The target was a bacterial hemerythrin-like domain-containing protein.

Target sequence: MTTITEYMTGIHRRCDEILAELEVAVNDDDWDKATRLTANFLQAMEHHLTVEETILFPAFEQKTGMVGGPTMIMREEHKQMRDLFLQLQWALDGKSGGEFLDTTETLLVLMQQHNMKEEGILYPMSDEHLGPDAQQVLARMQKA

Starting minibinder sequence: MDETGKLLVEFAIEGGRSAAIVDKWVEVFNAFDEVEREAEADPNASSDESRERRRARRRSLYQEYREVWEQ

Nothing here was tested in the lab; every structure and every effect on binding is a model's prediction.

The first mutant, p.Leu7Phe, enlarged a leucine in the binder's first helix that only grazed the target's Ile73. It was a poorer predicted binder, and the starting design remained the baseline. The ring lay against the target's Gly69, Pro70 and Ile73, so added contact was not enough; this spot may not suit a bulky aromatic group.

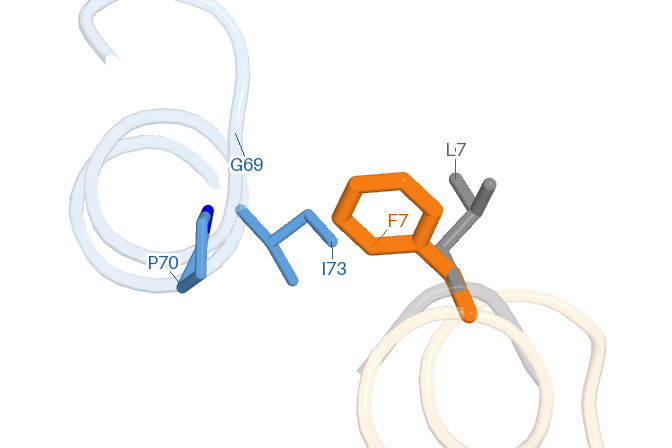
The p.Leu7Phe edit, with the old side chain in gray, the new one in orange, and the target's Gly69, Pro70 and Ile73 in blue. Each close-up shows one of several predicted models, with close polar atoms joined by dashes; the text counts only contacts that most of the models share.

In the binder's third helix, p.Tyr65His replaced a tyrosine resting on the target's Met116 and Glu119. The edit was predicted to stabilize the complex, and this mutant became the baseline. Histidine kept both contacts and hydrogen-bonded to Glu119, while the binder's Tyr62 gained contacts with the target's Asp16 and Asn115. A compact polar ring probably fitted here in a way that also helped its neighbor settle.

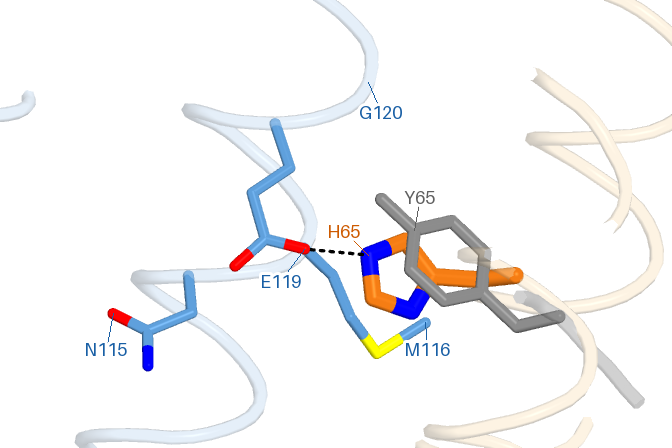
The p.Tyr65His edit beside the target's Asn115, Met116, Glu119 and Gly120.

The same swap one turn away, p.Tyr62His, altered a tyrosine that hydrogen-bonded to the target's Asp16 and Asn115 and leaned on Gln112 and Met116. It was expected to reduce affinity sharply. Only the Gln112 and Met116 contacts survived, suggesting that histidine was too short to stand in for the tyrosine hydroxyl.

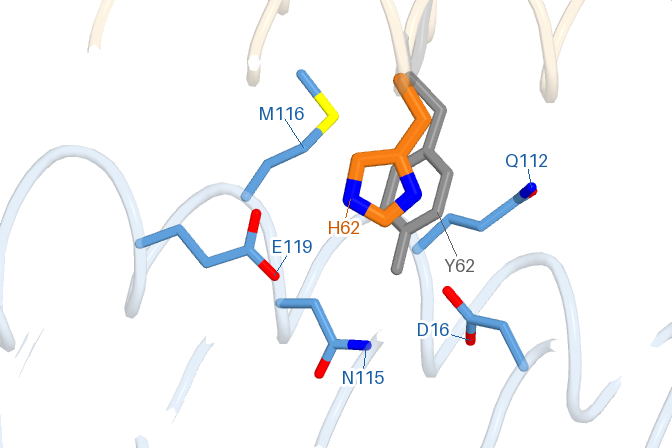
The p.Tyr62His edit among the target's Asp16, Gln112, Asn115 and Met116.

Near the binder's N-terminus, p.Asp2His changed a loop residue that formed a salt bridge with the target's Lys117. Predicted binding was about the same, and the baseline stood. Histidine found no lasting partner, so the bridge seemed dispensable, as exposed ion pairs on flexible ends often are.

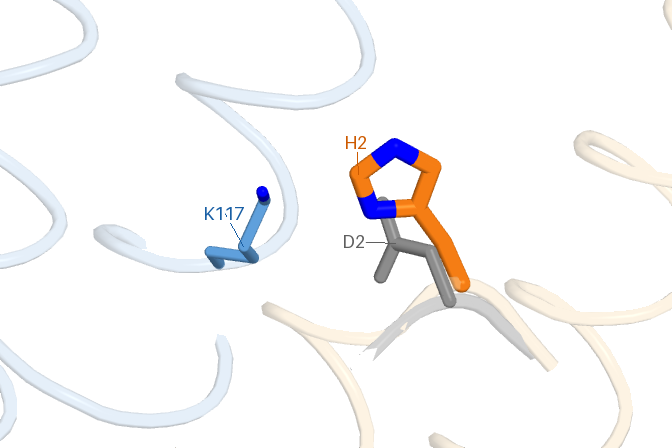
The p.Asp2His edit near the target's Lys117.

The p.Gln63Leu mutant replaced a third-helix glutamine that had no regular contact with the target. Expected affinity hardly moved, and the edit was not kept. Leucine made no contact either, which presumably left its hydrophobic surface with nothing to contribute.

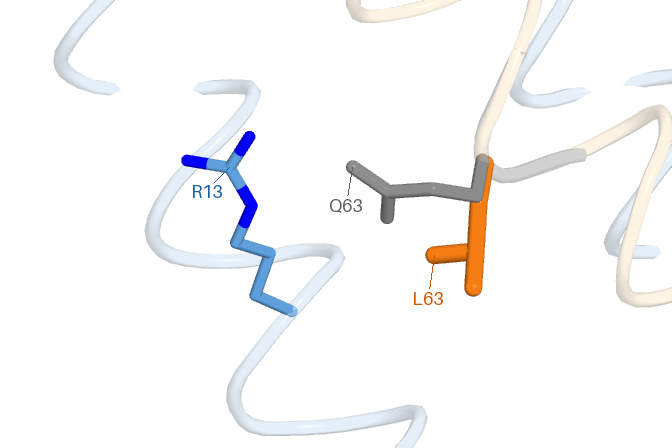
The p.Gln63Leu edit, shown with the target's Arg13.

In the binder's second helix, p.Asp33Ala trimmed an aspartate that hydrogen-bonded to the target's Gln113. This was predicted to destabilize the complex greatly. Alanine merely brushed Gln113, and the binder's Arg66 lost its salt bridges to the target's Asp16 and Glu119. The aspartate may have helped hold a wider polar network in register.

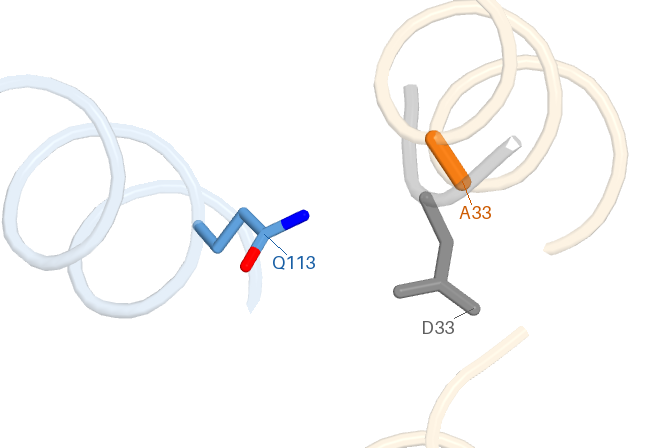
The p.Asp33Ala edit next to the target's Gln113.

With p.Leu8Asp, a charge replaced a first-helix leucine nestled among the target's Pro70, Lys117 and Ile121. The mutant was a far poorer predicted binder. Aspartate held none of those contacts, the binder shifted, and its Asp2, Thr4 and Ala12 lost contacts too. Even with a lysine nearby, this largely nonpolar patch probably could not repay the cost of stripping water from a carboxylate.

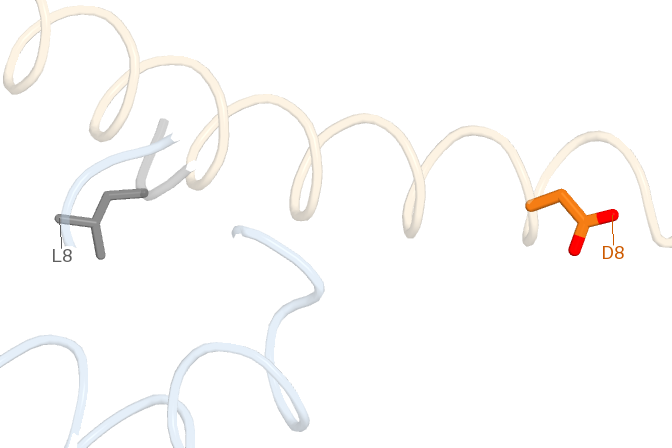
The p.Leu8Asp edit, with the old binder superimposed on the new pose.

Next, p.His65Val exchanged the binder histidine that touched the target's Met116 and hydrogen-bonded to Glu119. It was expected to reduce affinity. Valine reached only Met116, and the binder's Tyr62 and Arg66 both let go of the target's Asp16. A short, nonpolar side chain apparently could not support this polar cluster.

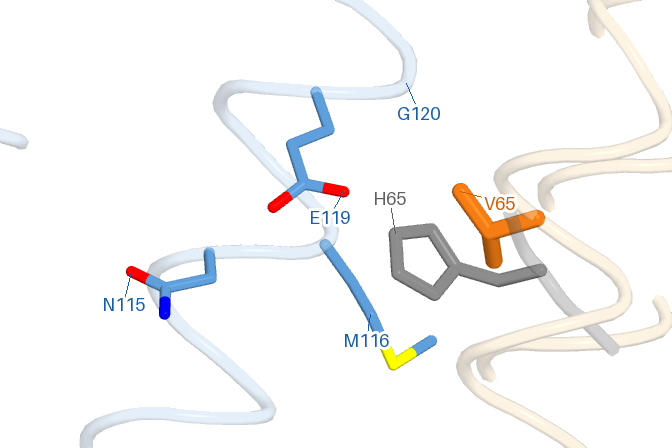
The p.His65Val edit facing the target's Asn115, Met116, Glu119 and Gly120.

The p.Gln63Glu mutant put a negative charge on the binder glutamine that lacked a target partner. Predicted stability of the complex was essentially unchanged, so glutamine stayed. Glutamate did form a salt bridge with the target's Arg13, but the binder's Glu70 already paired with that arginine, and a second acid may have had little to add.

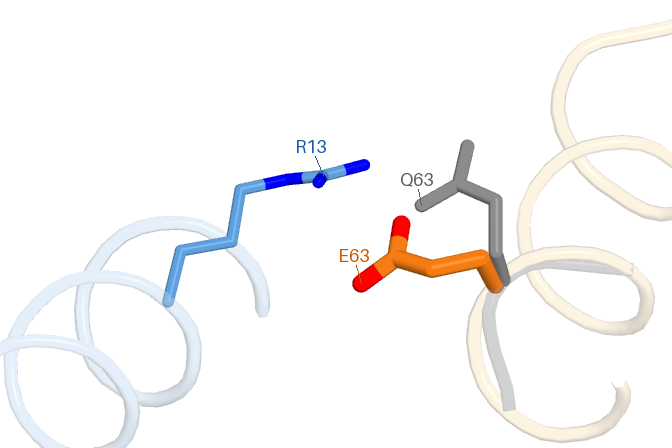
The p.Gln63Glu edit near the target's Arg13.

In the second helix, p.Phe29Arg replaced a ring lying across the target's Gln113, Met116 and Lys117. The edit was predicted to destabilize the complex. Arginine retained the first two contacts but brought its positive charge close to Lys117, which lost its salt bridge to the binder's Asp2. Repulsion was a likely cause, along with the loss of a flat hydrophobic face.

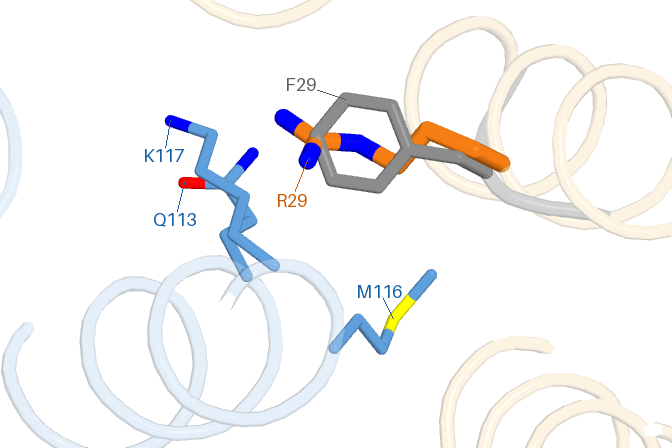
The p.Phe29Arg edit beside the target's Gln113, Met116 and Lys117.

The p.Ala12Leu mutant enlarged a first-helix alanine that sat against the target's Ile121. It was a much poorer predicted binder. Leucine still met Ile121, but the binder's Trp25 lost its hydrogen bond to the backbone of the target's Met116 and its contact with Lys117. The extra bulk may have disturbed the close fit around that tryptophan.

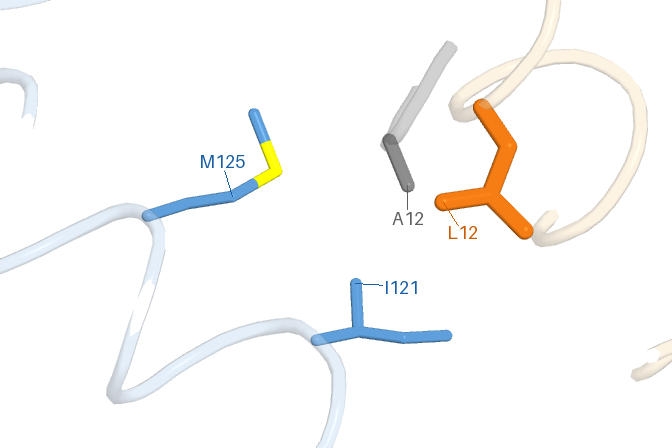
The p.Ala12Leu edit with the target's Ile121 and Met125.

In the third helix, p.Arg55Met removed an arginine that formed a salt bridge with the target's Glu23. Expected affinity stayed level, and the baseline was retained. Methionine did not engage the target, which suggested that the bridge had been worth little overall.

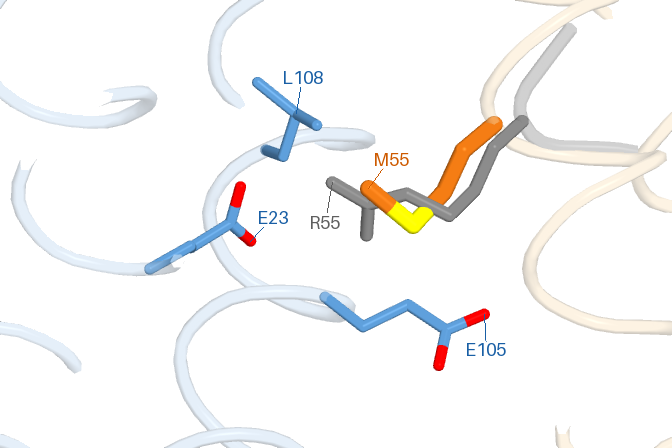
The p.Arg55Met edit near the target's Glu23, Glu105 and Leu108.

At the same position, p.Arg55Ala cut the partner of the target's Glu23 back to a methyl group. This was expected to enhance affinity, and the edit joined His65 in the baseline. Alanine had no target contact, but elsewhere the binder's Phe11 reached the target's Ile73, and the binder's Gly15 and Arg17 gained hydrogen bonds to the target's His129 and Gly120, respectively. Since methionine also removed the charge, alanine's small size or strong helix preference may have mattered, though the local contacts did not explain the gain.

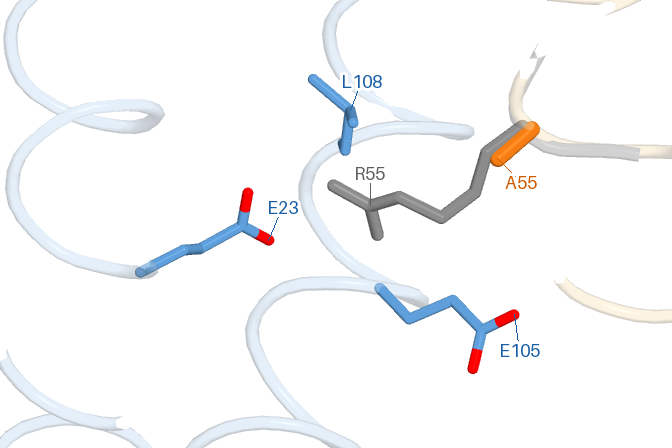
The p.Arg55Ala edit near the target's Glu23, Glu105 and Leu108.

Back in the first helix, p.Leu7Tyr replaced the leucine that skimmed the target's Ile73. The mutant was a poorer predicted binder than the new baseline. Like phenylalanine, tyrosine covered the target's Gly69, Pro70 and Ile73, and this time the binder's Phe11 moved off Gly69 and Ile73. A ring at position 7 may compete for surface that Phe11 already uses.

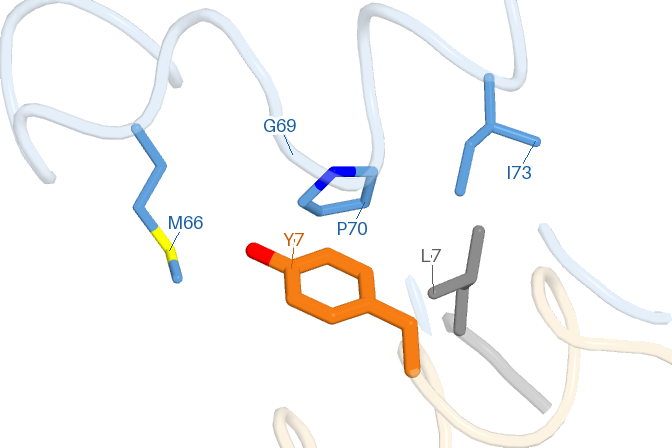
The p.Leu7Tyr edit alongside the target's Met66, Gly69, Pro70 and Ile73.

The p.His65Tyr mutant restored the starting residue where the binder's histidine contacted the target's Met116 and Glu119. It was predicted to destabilize the complex substantially. Here tyrosine also hydrogen-bonded to Glu119, so that bond alone could not account for histidine's advantage. The binder's Tyr62 lost its hydrogen bond to the target's Asp16, hinting that the larger ring unsettled its neighbor.

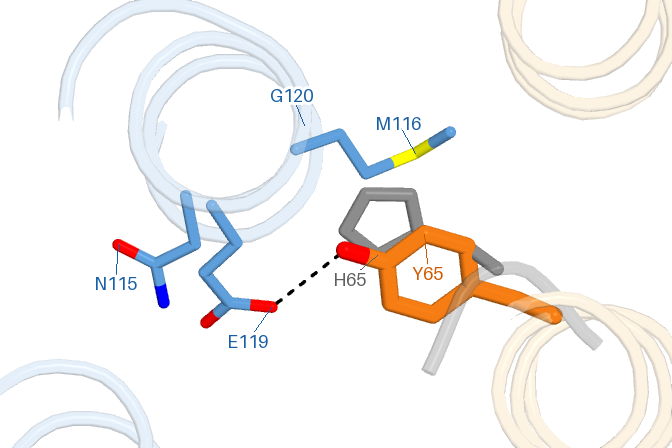
The p.His65Tyr edit beside the target's Asn115, Met116, Glu119 and Gly120.

With p.Phe11Leu, an aliphatic side chain replaced the first-helix ring covering the target's Gly69, Pro70 and Ile73. The edit was expected to reduce affinity. Leucine met the target's Met66 and Met125 instead, and the backbone of the binder's Gly15 lost its hydrogen bond to the target's His129. A flat ring probably matched the glycine and proline surface better than a branched chain did.

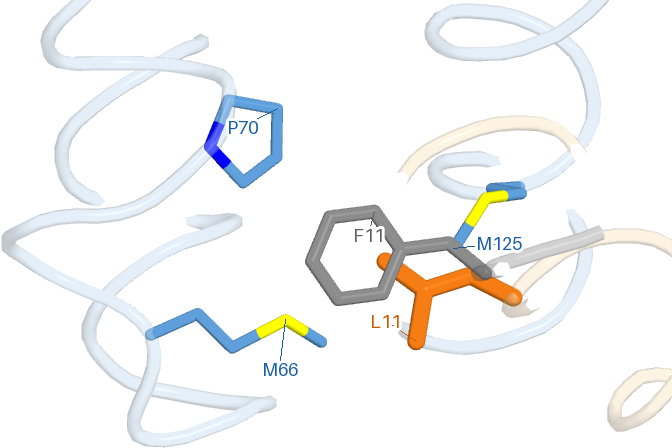
The p.Phe11Leu edit near the target's Met66, Pro70 and Met125, with the old binder overlaid on the new pose.

The p.Ala12Trp mutant put tryptophan in place of the binder alanine adjoining the target's Ile121. It was a poorer predicted binder. The indole spread over the target's Gly120, Ile121, Pro124 and Met125, but the binder's Thr4 and Gly15 each lost a hydrogen bond. As with leucine, bulk here seemed to cost contacts elsewhere, though tryptophan's broad face may have offset part of that.

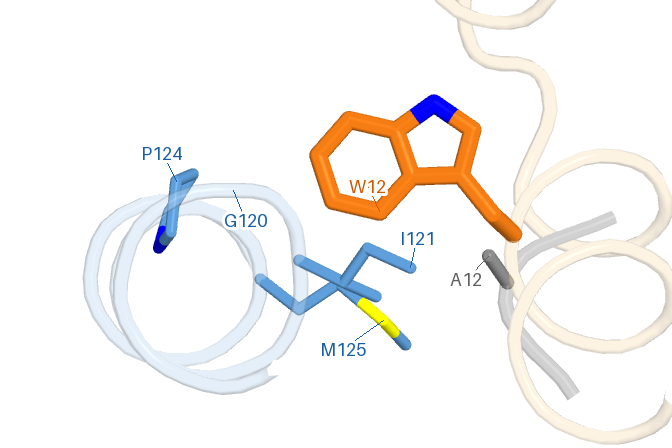
The p.Ala12Trp edit among the target's Gly120, Ile121, Pro124 and Met125.

Early in the third helix, p.Asp48Arg reversed the charge of a binder residue that stood clear of the target. This was expected to reduce affinity severely. Arginine had no target partner either, so direct contacts did not explain the result. One possibility is an effect on the binder's own fold, since acidic residues generally suit the start of a helix and this one was already rich in arginine.

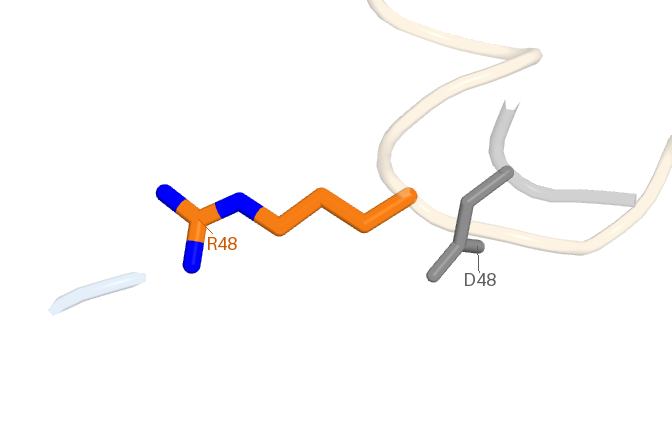
The p.Asp48Arg edit, with no target residue close enough to be shown.

Further along that helix, p.Arg54Asn shortened an arginine that by then made only glancing contact with the target's Glu105. Predicted binding was little changed, and the edit was not adopted. Asparagine did not reach the target, but there was probably little to lose.

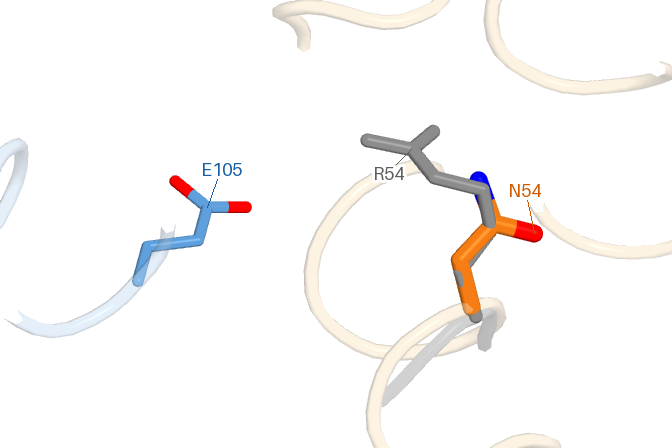
The p.Arg54Asn edit near the target's Glu105.

The best design overall carried p.Tyr65His/p.Arg55Ala. It was a far better predicted binder than the starting design, and its interface was modelled with confidence.

Final sequence: MDETGKLLVEFAIEGGRSAAIVDKWVEVFNAFDEVEREAEADPNASSDESRERRAARRRSLYQEHREVWEQ

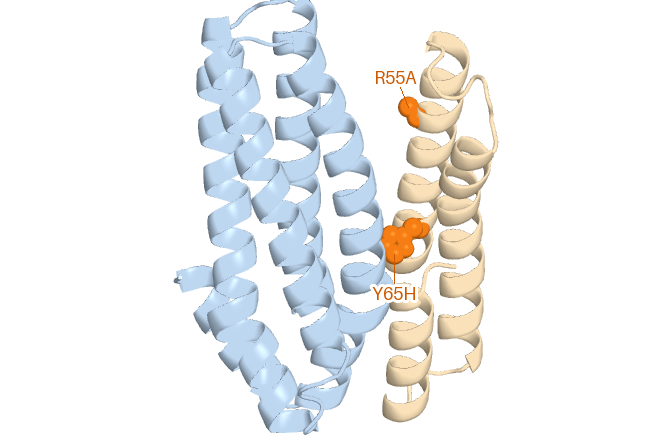
The final complex, with the target in pale blue, the binder in pale orange, and the binder's Ala55 and His65 side chains as orange spheres.

Taken together, the predictions favored a hydrophobic center with well-fitted polar groups beside it. On the binder, that meant nonpolar Leu8 against the target's Pro70 and Ile121, aromatic Phe11 over the target's Gly69 and Pro70, and uncharged Phe29 beside the target's Met116 and Lys117. The binder's Trp25 and Phe32 also lay in this center, though neither was varied. Among the binder's polar residues, the predictions favored Asp33 for the target's Gln113, the long reach of Tyr62 for the target's Asp16 and Asn115, and compact His65 for the target's Glu119. Small alanine was preferred at binder positions 12 and 55.

The changes to avoid in the binder, by these predictions, were aromatic rings at position 7, bulk at 12, an acid at 8, and arginine at 29 or 48. Salt bridges from binder positions 2, 55 and 63 offered little predicted benefit, and a larger side chain that touched more of the target often did so at its neighbors' expense.